An antibody approaching this site on Sm protein F, from saccharomyceta, faces a mixed chemical problem. The surface is built mostly from β-strands, where greasy isoleucines and aromatic rings lie among several glutamates and an arginine. A binder has to cover nonpolar side chains without stranding their charged neighbours away from water.

Target sequence: MSSFQPINPKPFLKTLIGKQVIVRLKWNKTEYKGTLISIDNYMNLQLDKTSEVIYEDGEKKEEVIGEIFIRCNNVLFIREDKEVQNGSDSGEADVKMEDGN

Starting antibody Fv: VH: DVQLQQSGAELVRPGASVKLSCKASGYTYTDYAVHWVKQTPVHGLEWIGAITVDTDVQAYSQKFKGKATKTADKSSSTAYMELRSLTSEDSAVYYCTIAKRLISPLEYWGQGTLVTVSS VL: DIVMTQSPKSMSMSVGERVTLSCKASENVGNKLSWYQQKPEQSPKLLIYGASTRFTGVPDRFTGSGSATDFTLTLSSVQAEDLADYYCGQNGNGVITFGAGTKLELK

Structure prediction before any mutation:
Amino acid sequence: MSSFQPINPKPFLKTLIGKQVIVRLKWNKTEYKGTLISIDNYMNLQLDKTSEVIYEDGEKKEEVIGEIFIRCNNVLFIREDKEVQNGSDSGEADVKMEDGN
Amino acid sequence: DVQLQQSGAELVRPGASVKLSCKASGYTYTDYAVHWVKQTPVHGLEWIGAITVDTDVQAYSQKFKGKATKTADKSSSTAYMELRSLTSEDSAVYYCTIAKRLISPLEYWGQGTLVTVSS
Amino acid sequence: DIVMTQSPKSMSMSVGERVTLSCKASENVGNKLSWYQQKPEQSPKLLIYGASTRFTGVPDRFTGSGSATDFTLTLSSVQAEDLADYYCGQNGNGVITFGAGTKLELK
């Protein structure tokens, strides 16, 4: 149990506009990889050039789905999709959409 | 086994809105998508968009962005599409269909809802 | 959007004849091509997906083939119940688009 002062994630989300992002859902471990085009006043996300990534029976399945809209209340986190040129693993830029304690 | 039941025919005036429903049963894929398709004699089949029923992720055709608003009620297994600012160009049969994902083969189709926009 | 072009627009056939329907995509869609059947007064039904995979309950006389931009649907022996409009639809580029259809009529 913790009751820390909440941080408004909207300024951090705005820094991601125009960048390639990974959006992870709260359910079924589905991820969406695409360009973050906009966020609205309720922090709902608009992505473009998006791929849907699903894991079924341990097998990754990835499909192109184009432009999508994602409601913020279904998002576990969003992060910048950084290149893996140097083999670096960087998860510190994750932005949680909701305090899911 | 899989059944899609759409709401009944609508006769509406230009400028009004209409909300169509699609109740699904018997489909077991988790977080499946409901798609909407418009059919007219002139344009044939036109994909409007899709919504995942559990997670509310939405894909849409640019042509129908702003015309059609999609929602889903997880507890009743019912998807909705609202068409607004109706014109005679919106007169059509509208189908709901079920697919596994947002951009997938359209596996099962409802019976269609006829919308007629007349003055 | 990817334009799907079907040919012929219509055809009349006798029971038992072999029928080949064409669908061409304006861009490469890989194998992301489906075929739908719409009988008079009915909603569409999925026949083939992934270019060549039959959906549940579809008779063996329906065969899909092709890839990239050129696709065909073959009925090896047309039956009276196959009177319908046939549509192709692609799902390879983030939207779904359909062809204008081919009307199959029986003599």
């Amino acid at each position: 149990m913790s009751s820390f002062q909440p941080i408004n994630p909207k300024p951090f989300l705005k820094t991601l506009i125009g960048k390639q992002v990974i959006v992870r859902l709260k359910w079924n471990k589905t991820e969406y990889k695409g360009t973050l085009i906009s966020i609205d006043n309720y922090m709902n996300l608009q992505l473009d050039k998006t791929s849907e990534v699903i894991y079924e029976d341990g097998e990754k399945k990835e499909e192109v789905i184009g432009e999508i809209f994602i409601r913020c209340n279904n998002v576990l986190f969003i992060r910048e999709d950084k290149e893996v040129q140097n083999g670096s693993d960087s998860g510190e830029a994750d932005v949680k959409m909701e305090d899911g304690n | 086994d899989v059944q899609l039941q759409q709401s009944g025919a609508e006769l509406v005036r230009p400028g009004a809105s209409v909300k169509l429903s699609c109740k699904a049963s018997g489909y077991t894929y988790t977080d499946y998508a409901v798609h909407w398709v418009k059919q007219t004699p002139v344009h044939g089949l036109e994909w409007i968009g899709a919504i995942t029923v559990d997670t509310d992720v939405q894909a849409y055709s640019q042509k129908f962005k702003g015309k059609a608003t999609k929602t889903a009620d997880k507890s009743s297994s019912t998807a909705y599409m609202e068409l607004r600012s109706l014109t005679s160009e919106d007169s059509a049969v509208y189908y709901c269909t079920i697919a596994k994902r947002l951009i997938s083969p359209l596996e099962y189709w409802g019976q269609g809802t006829l919308v007629t926009v007349s003055s | 959007d990817i334009v799907m072009t079907q040919s012929p627009k219509s055809m009349s056939m006798s029971v038992g004849e072999r029928v080949t329907l064409s669908c061409k995509a304006s861009e490469n869609v890989g194998n992301k091509l489906s075929w739908y059947q719409q009988k008079p007064e009915q909603s569409p039904k999925l026949l083939i997906y992934g270019a060549s995979t039959r959906f549940t309950g579809v008779p063996d006389r329906f065969t899909g083939s092709g890839s990239a931009t050129d696709f065909t649907l073959t009925l090896s022996s047309v039956q009276a119940e196959d009177l319908a409009d046939y549509y192709c639809g692609q799902n390879g580029n983030g939207v779904i688009t359909f062809g204008a259809g081919t009307k199959l009529e029986l003599k």

Every structure and every effect on binding described here comes from computation, not experiment. H: and L: mark the antibody's heavy and light chains, target residues have no prefix, and numbering is sequential along each chain.

In the starting design, CDR-H2 lies against the target strand carrying I68 to R71, while CDR-H3 and CDR-L1 reach residues from E52 to I65. Each candidate is made from the running best, which begins as this design.

## Candidate 1: H:R101Y + L:K32Y

Putting tyrosines at H:101 in CDR-H3 and L:32 in CDR-L1 gives a far poorer predicted binder. In the starting design, H:R101 forms a salt bridge with E52 and rests against I54, while L:K32 pairs with E63. Tyrosine can donate a hydrogen bond but has no positive charge, so lost charge pairing is a plausible cause. The complex cannot be modelled with confidence, and the two replacements cannot be judged separately.

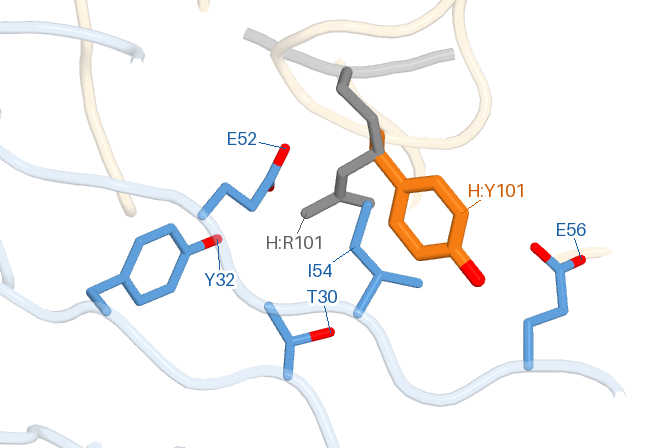
H:R101Y is shown near E52, I54 and E56, with the old side chain gray, the new one orange and target residues blue. Each close-up shows one of several predicted models, with close polar atoms joined by dashes; the text follows the consensus of the predictions, so the two can differ.

## Candidate 2: H:V57N

On its own, H:V57N in CDR-H2 is predicted to weaken binding greatly. The valine sits against Y32, I68 and I70, a largely nonpolar patch. No reliable placement emerges for the asparagine version, but burying an amide there would probably cost hydrogen bonds to water with little in return.

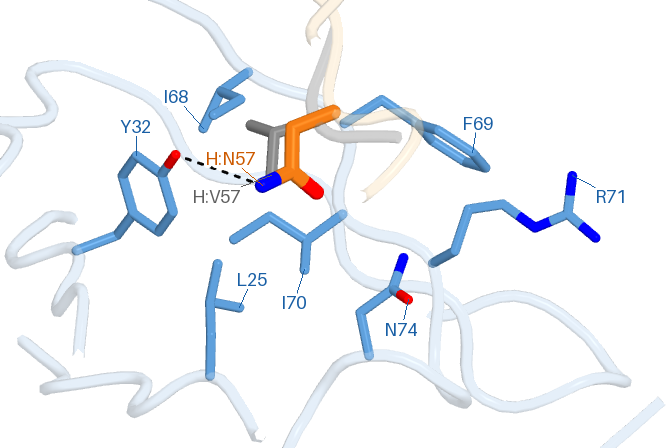
H:V57N is shown with target residues including Y32, I68 and I70.

## Candidate 3: H:V57T + H:R101S

The modelled interaction gets much weaker with H:V57T + H:R101S, so the starting design remains the running best. Threonine has valine's shape but would bring a hydroxyl to the nonpolar patch. Serine has neither arginine's charge for E52 nor its reach toward I54. Either could be costly, and the predicted arrangement is too uncertain to tell which.

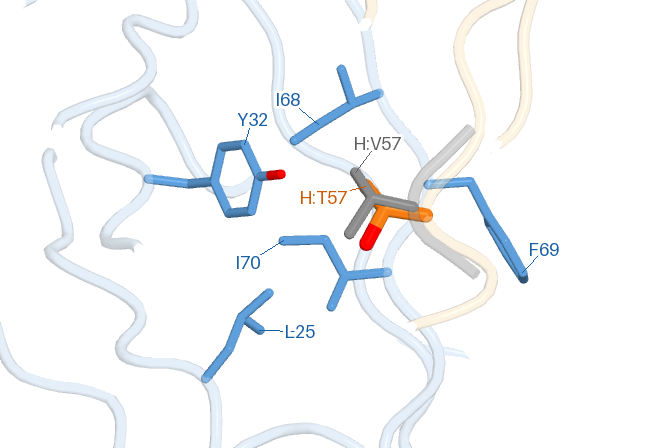
H:V57T appears beside L25, Y32, I68 and I70.

## Candidate 4: H:I103V + L:G94V

Valines at H:103 in CDR-H3 and L:94 in CDR-L3 make a better predicted binder, and both pass into the running best. H:V103 keeps the isoleucine's contact with I65. Where the glycine only grazes V64, I65 and G66, L:V94 lies against I65 and forms a backbone-to-backbone hydrogen bond with it. Elsewhere, H:D31 gains a hydrogen bond to N28 and H:K65 meets F69.

Valine favors an extended backbone, which may help the loop pair with the target strand. The light-chain change is the more visible one, although this candidate does not isolate it.

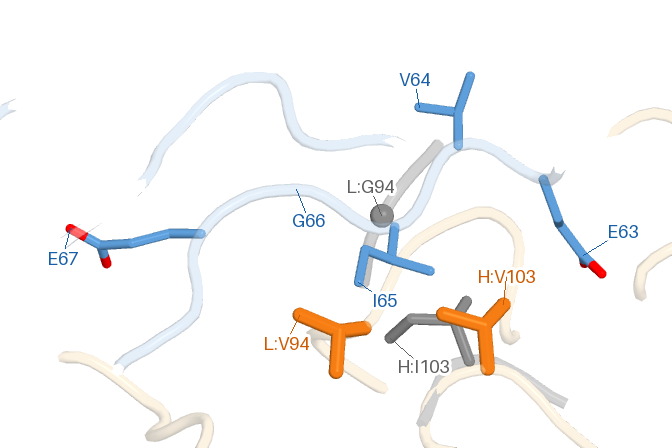
H:I103V and L:G94V are shown along the target stretch from E63 to E67.

## Candidate 5: H:D56N + L:N93R

Combining H:D56N in CDR-H2 with L:N93R in CDR-L3 is predicted to weaken binding, and neither is kept. H:D56 lies against R71 and forms a salt bridge with it, whereas the neutral asparagine only brushes F69, R71 and N74. L:R93 makes fuller contact with I65 than its predecessor, but H:Q62 loses its hydrogen bond to E67. The added packing apparently fails to repay the lost polar interactions.

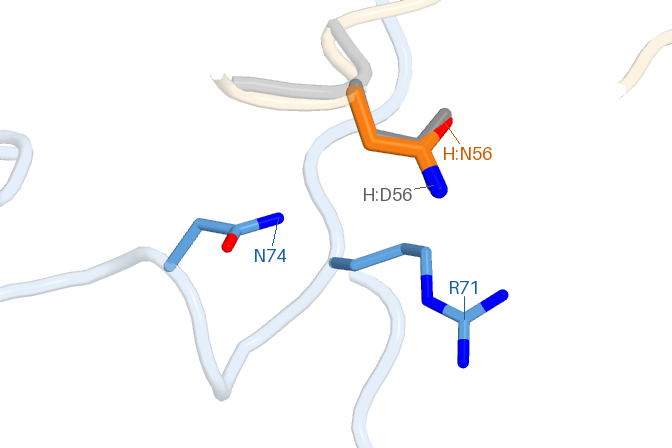
H:D56N is drawn with R71 and N74.

## Candidate 6: H:Q58W

With tryptophan at H:58 in CDR-H2, the modelled interaction gets stronger, and H:Q58W joins the running best. The glutamine holds F69 through a hydrogen bond between backbones. Tryptophan preserves that bond and spreads its broad ring against N44, F69 and R71, a natural match for an aromatic neighbour and arginine's flat charged group.

H:K65 gives up its salt bridge with E67 and its contact with F69, and H:D31 lets go of N28. The newly covered surface seems to outweigh these losses.

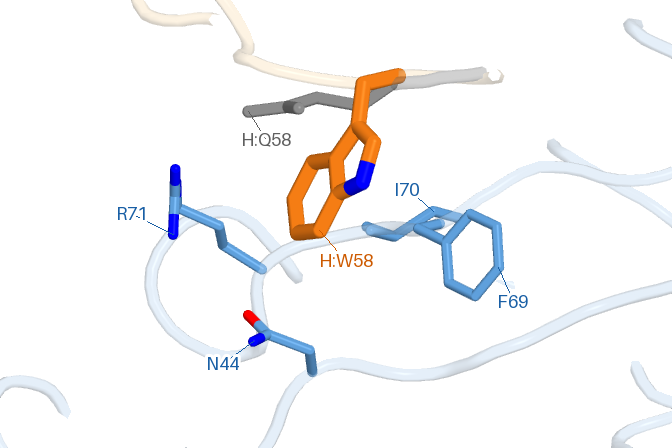
H:Q58W is shown with N44, F69, I70 and R71.

## Candidate 7: H:L102Y + L:V94N

Pairing H:L102Y in CDR-H3 with L:V94N yields a poorer predicted binder, which is set aside. The tyrosine settles against I65, which the leucine hardly reaches. L:N94 keeps the backbone pairing with I65, adds hydrogen bonds to the backbone of I65 and E67, and lies against I65 and G66. H:R101 also gains a hydrogen bond to Y32.

These richer contacts do not explain the result. One possibility is that the new bonds fail to cover the cost of taking polar groups out of water.

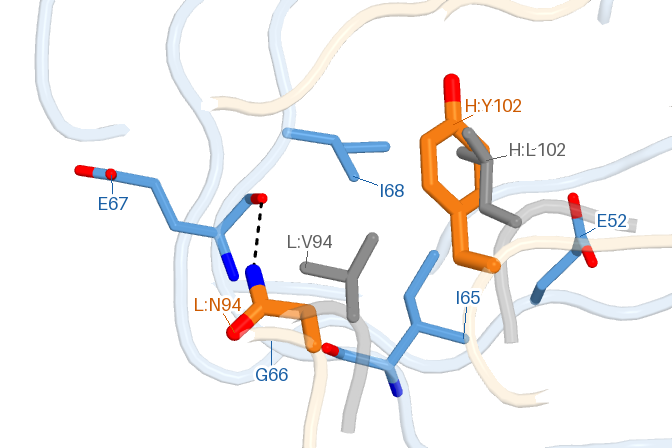
L:V94N and H:L102Y appear with E52 and the stretch from I65 to I68.

## Candidate 8: H:W58S

Shrinking H:W58 to serine is predicted to weaken binding sharply, so the tryptophan stays. The backbone bond to F69 survives, but the ring's contacts with N44, F69 and R71 vanish. H:K65 regains its salt bridge with E67, H:R101 switches from E52 to E56, and H:Y29 in CDR-H1 loses its hydrogen bond to E56. Both the uncovered surface and this distant reshuffling may contribute.

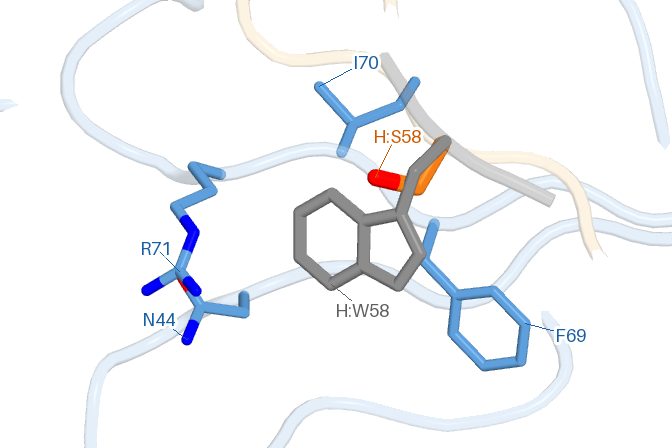
H:W58S is drawn beside N44, F69, I70 and R71.

## Candidate 9: H:L102I + L:K32V

A far poorer predicted binder results from H:L102I + L:K32V, leaving the running best unchanged. H:102 makes only glancing contact as either leucine or isoleucine. At L:32, valine gives up the salt bridge to E63 and finds no lasting partner, and the bond from H:Y29 to E56 also disappears. The missing lysine is the likelier culprit, though it is not tested alone.

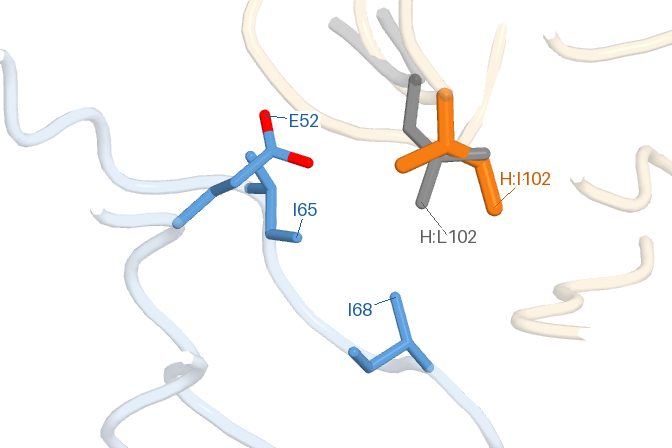
H:L102I is shown near E52, I65 and I68.

## Candidate 10: H:V57F

The modelled interaction gets much weaker when H:V57 becomes phenylalanine, and the replacement is dropped. The ring still meets Y32, I68 and I70, and also reaches L25. However, H:T55 loses its own contact with L25, and H:Y29 no longer bonds to E56. The larger side chain may be pushing its neighbours out of place. Together with H:V57N, this suggests that the patch selects for size as well as nonpolar character.

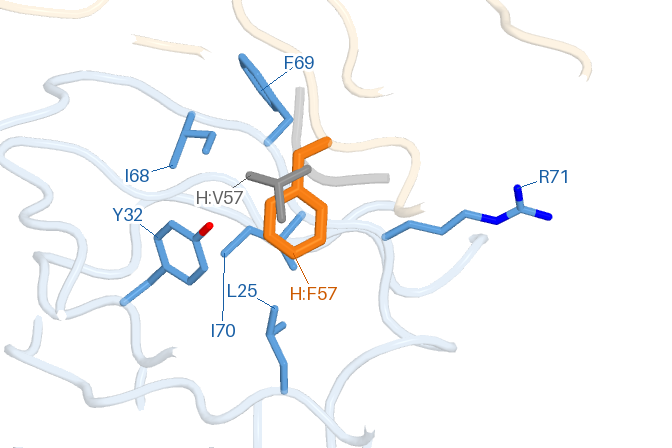
H:V57F appears among target residues including L25, Y32, I68 and I70.

## Candidate 11: H:V103W + L:V94F

Introducing two aromatics with H:V103W + L:V94F is predicted to weaken binding, so both valines remain. In the running best, H:V103 touches E63 and I65, whereas tryptophan keeps only I65. L:F94 makes no stable target contact, forfeiting both the packing and the backbone bond with I65, although neighbouring L:N93 picks up V64. The rings may be too bulky to let CDR-L3 lie properly along the strand.

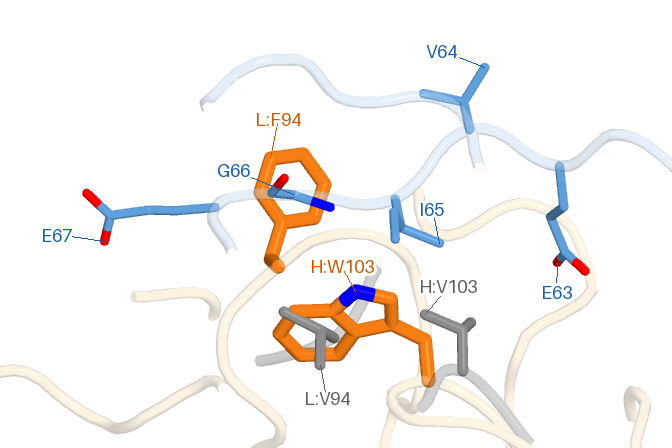
H:V103W and L:V94F are drawn with the target stretch from E63 to E67.

## Candidate 12: H:R101S + L:G92L

H:R101S, together with L:G92L in CDR-L3, makes a much poorer predicted binder and is not carried forward. Serine loses the arginine's hold on E52 and I54 without finding another, and the bond between H:Y29 and E56 goes too. L:92 merely skims V64 before and after. The contacts point to the arginine, although replacing a glycine could also strain the light-chain loop.

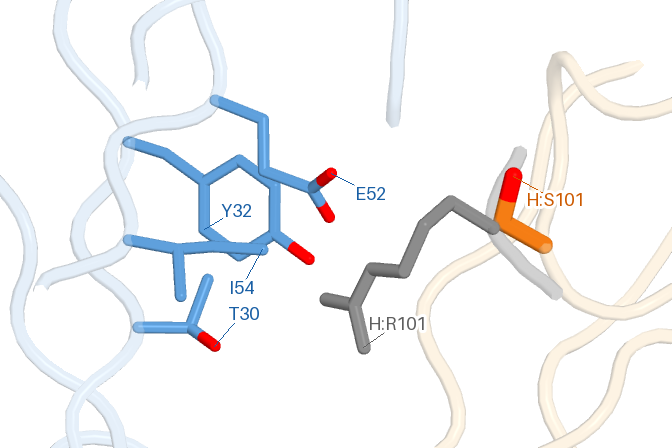
H:R101S is shown with T30, Y32, E52 and I54.

## Candidate 13: H:D31G + L:V94G

Glycines at H:31 in CDR-H1 and at L:94 are predicted to weaken binding greatly, and both are discarded. H:D31 has only a faint contact with N28 to lose. L:G94 returns to grazing the strand, without the backbone bond or packing at I65, while H:R101 gains some packing against E52. This fits a useful role for L:V94, though extra flexibility in CDR-H1 may share the blame.

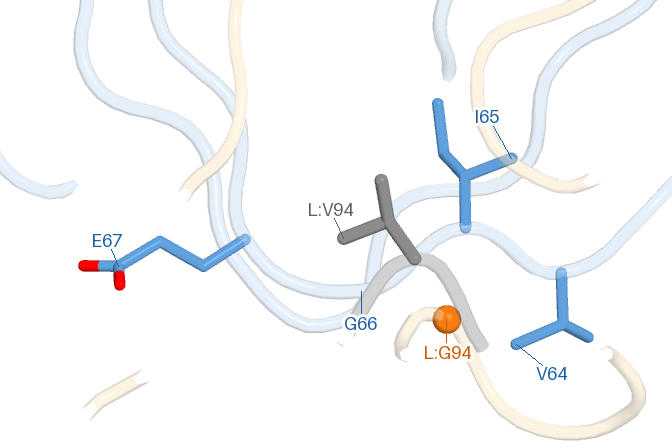
L:V94G appears beside V64, I65, G66 and E67.

## Candidate 14: H:R101D

Reversing a charge with H:R101D makes the modelled interaction far weaker, so arginine is retained. The salt bridge to E52 and the contact with I54 give way to a carboxylate close to both E52 and E63. H:Y29 again loses its bond to E56. This single replacement shows that the position matters in the model, probably through lost attraction compounded by repulsion.

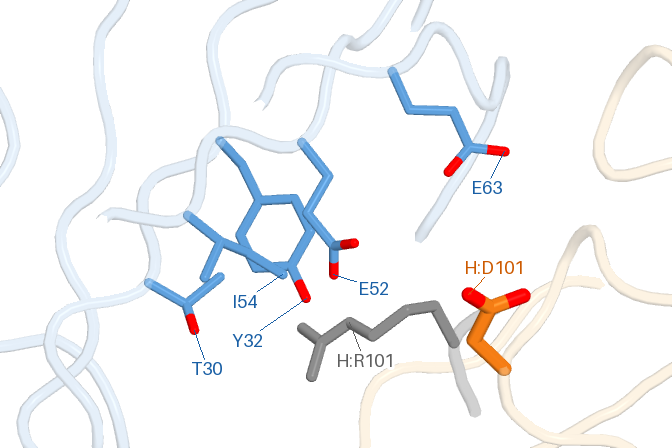
H:R101D is drawn with target residues including E52, I54 and E63.

## Candidate 15: H:W58T

Threonine in place of H:W58 gives a poorer predicted binder, and the running best stands. As with serine, the backbone bond to F69 persists while the ring's packing disappears. H:K65 recovers its contacts with E67 and F69. The setback is smaller than with serine, perhaps because H:R101 and H:Y29 keep their partners. Glutamine, serine and threonine all make the same backbone bond, so tryptophan's advantage most likely lies in its side chain.

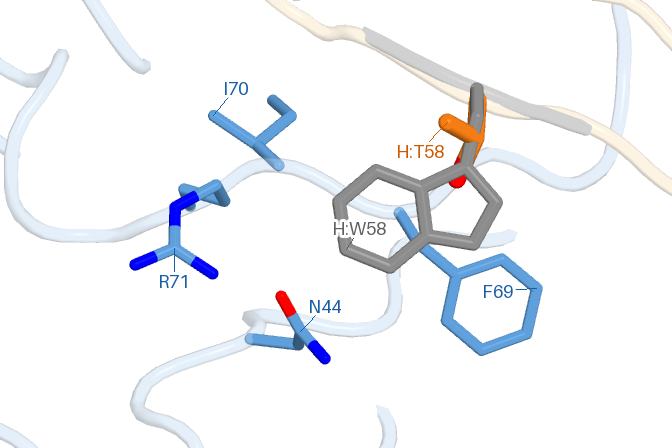
H:W58T is shown beside N44, F69, I70 and R71.

## The final design

The best design overall is candidate 6, carrying H:Q58W + H:I103V + L:G94V. It is a far better predicted binder than the starting antibody, and its interface is modelled with confidence.

Final sequence: VH: DVQLQQSGAELVRPGASVKLSCKASGYTYTDYAVHWVKQTPVHGLEWIGAITVDTDVWAYSQKFKGKATKTADKSSSTAYMELRSLTSEDSAVYYCTIAKRLVSPLEYWGQGTLVTVSS VL: DIVMTQSPKSMSMSVGERVTLSCKASENVGNKLSWYQQKPEQSPKLLIYGASTRFTGVPDRFTGSGSATDFTLTLSSVQAEDLADYYCGQNGNVVITFGAGTKLELK

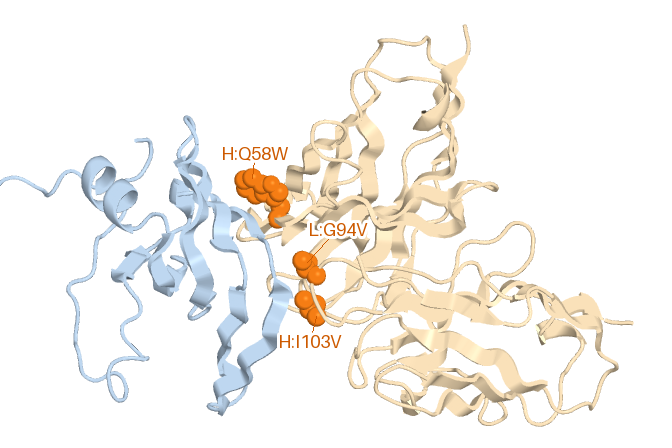
The whole final complex is shown with the target pale blue, the binder pale orange and the side chains that differ from the start as orange spheres.

## What this target wants

The predictions favor a binder that pairs its backbone with the target's strands and covers the side chains next to those bonds. At H:58, which pairs with F69, that means a broad aromatic ring against N44, F69 and R71. At L:94, which pairs with I65, it means a compact nonpolar residue: valine does best among the combinations tried, alongside valine at H:103. H:57 also calls for a small hydrophobe to fit Y32, I68 and I70.

Around this core, the models favor complementary charges: positive at H:101 for E52 and at L:32 for E63, and negative at H:56 for R71. The evidence is most direct for H:101, since the other two change only in pairs.

The predictions argue against an acid at H:101, polar or bulky residues at H:57, and small side chains at H:58. Combinations that put glycine, asparagine or phenylalanine at L:94 also fare worse. Extra contacts alone are an unreliable guide, so check what each replacement displaces as well as what it touches.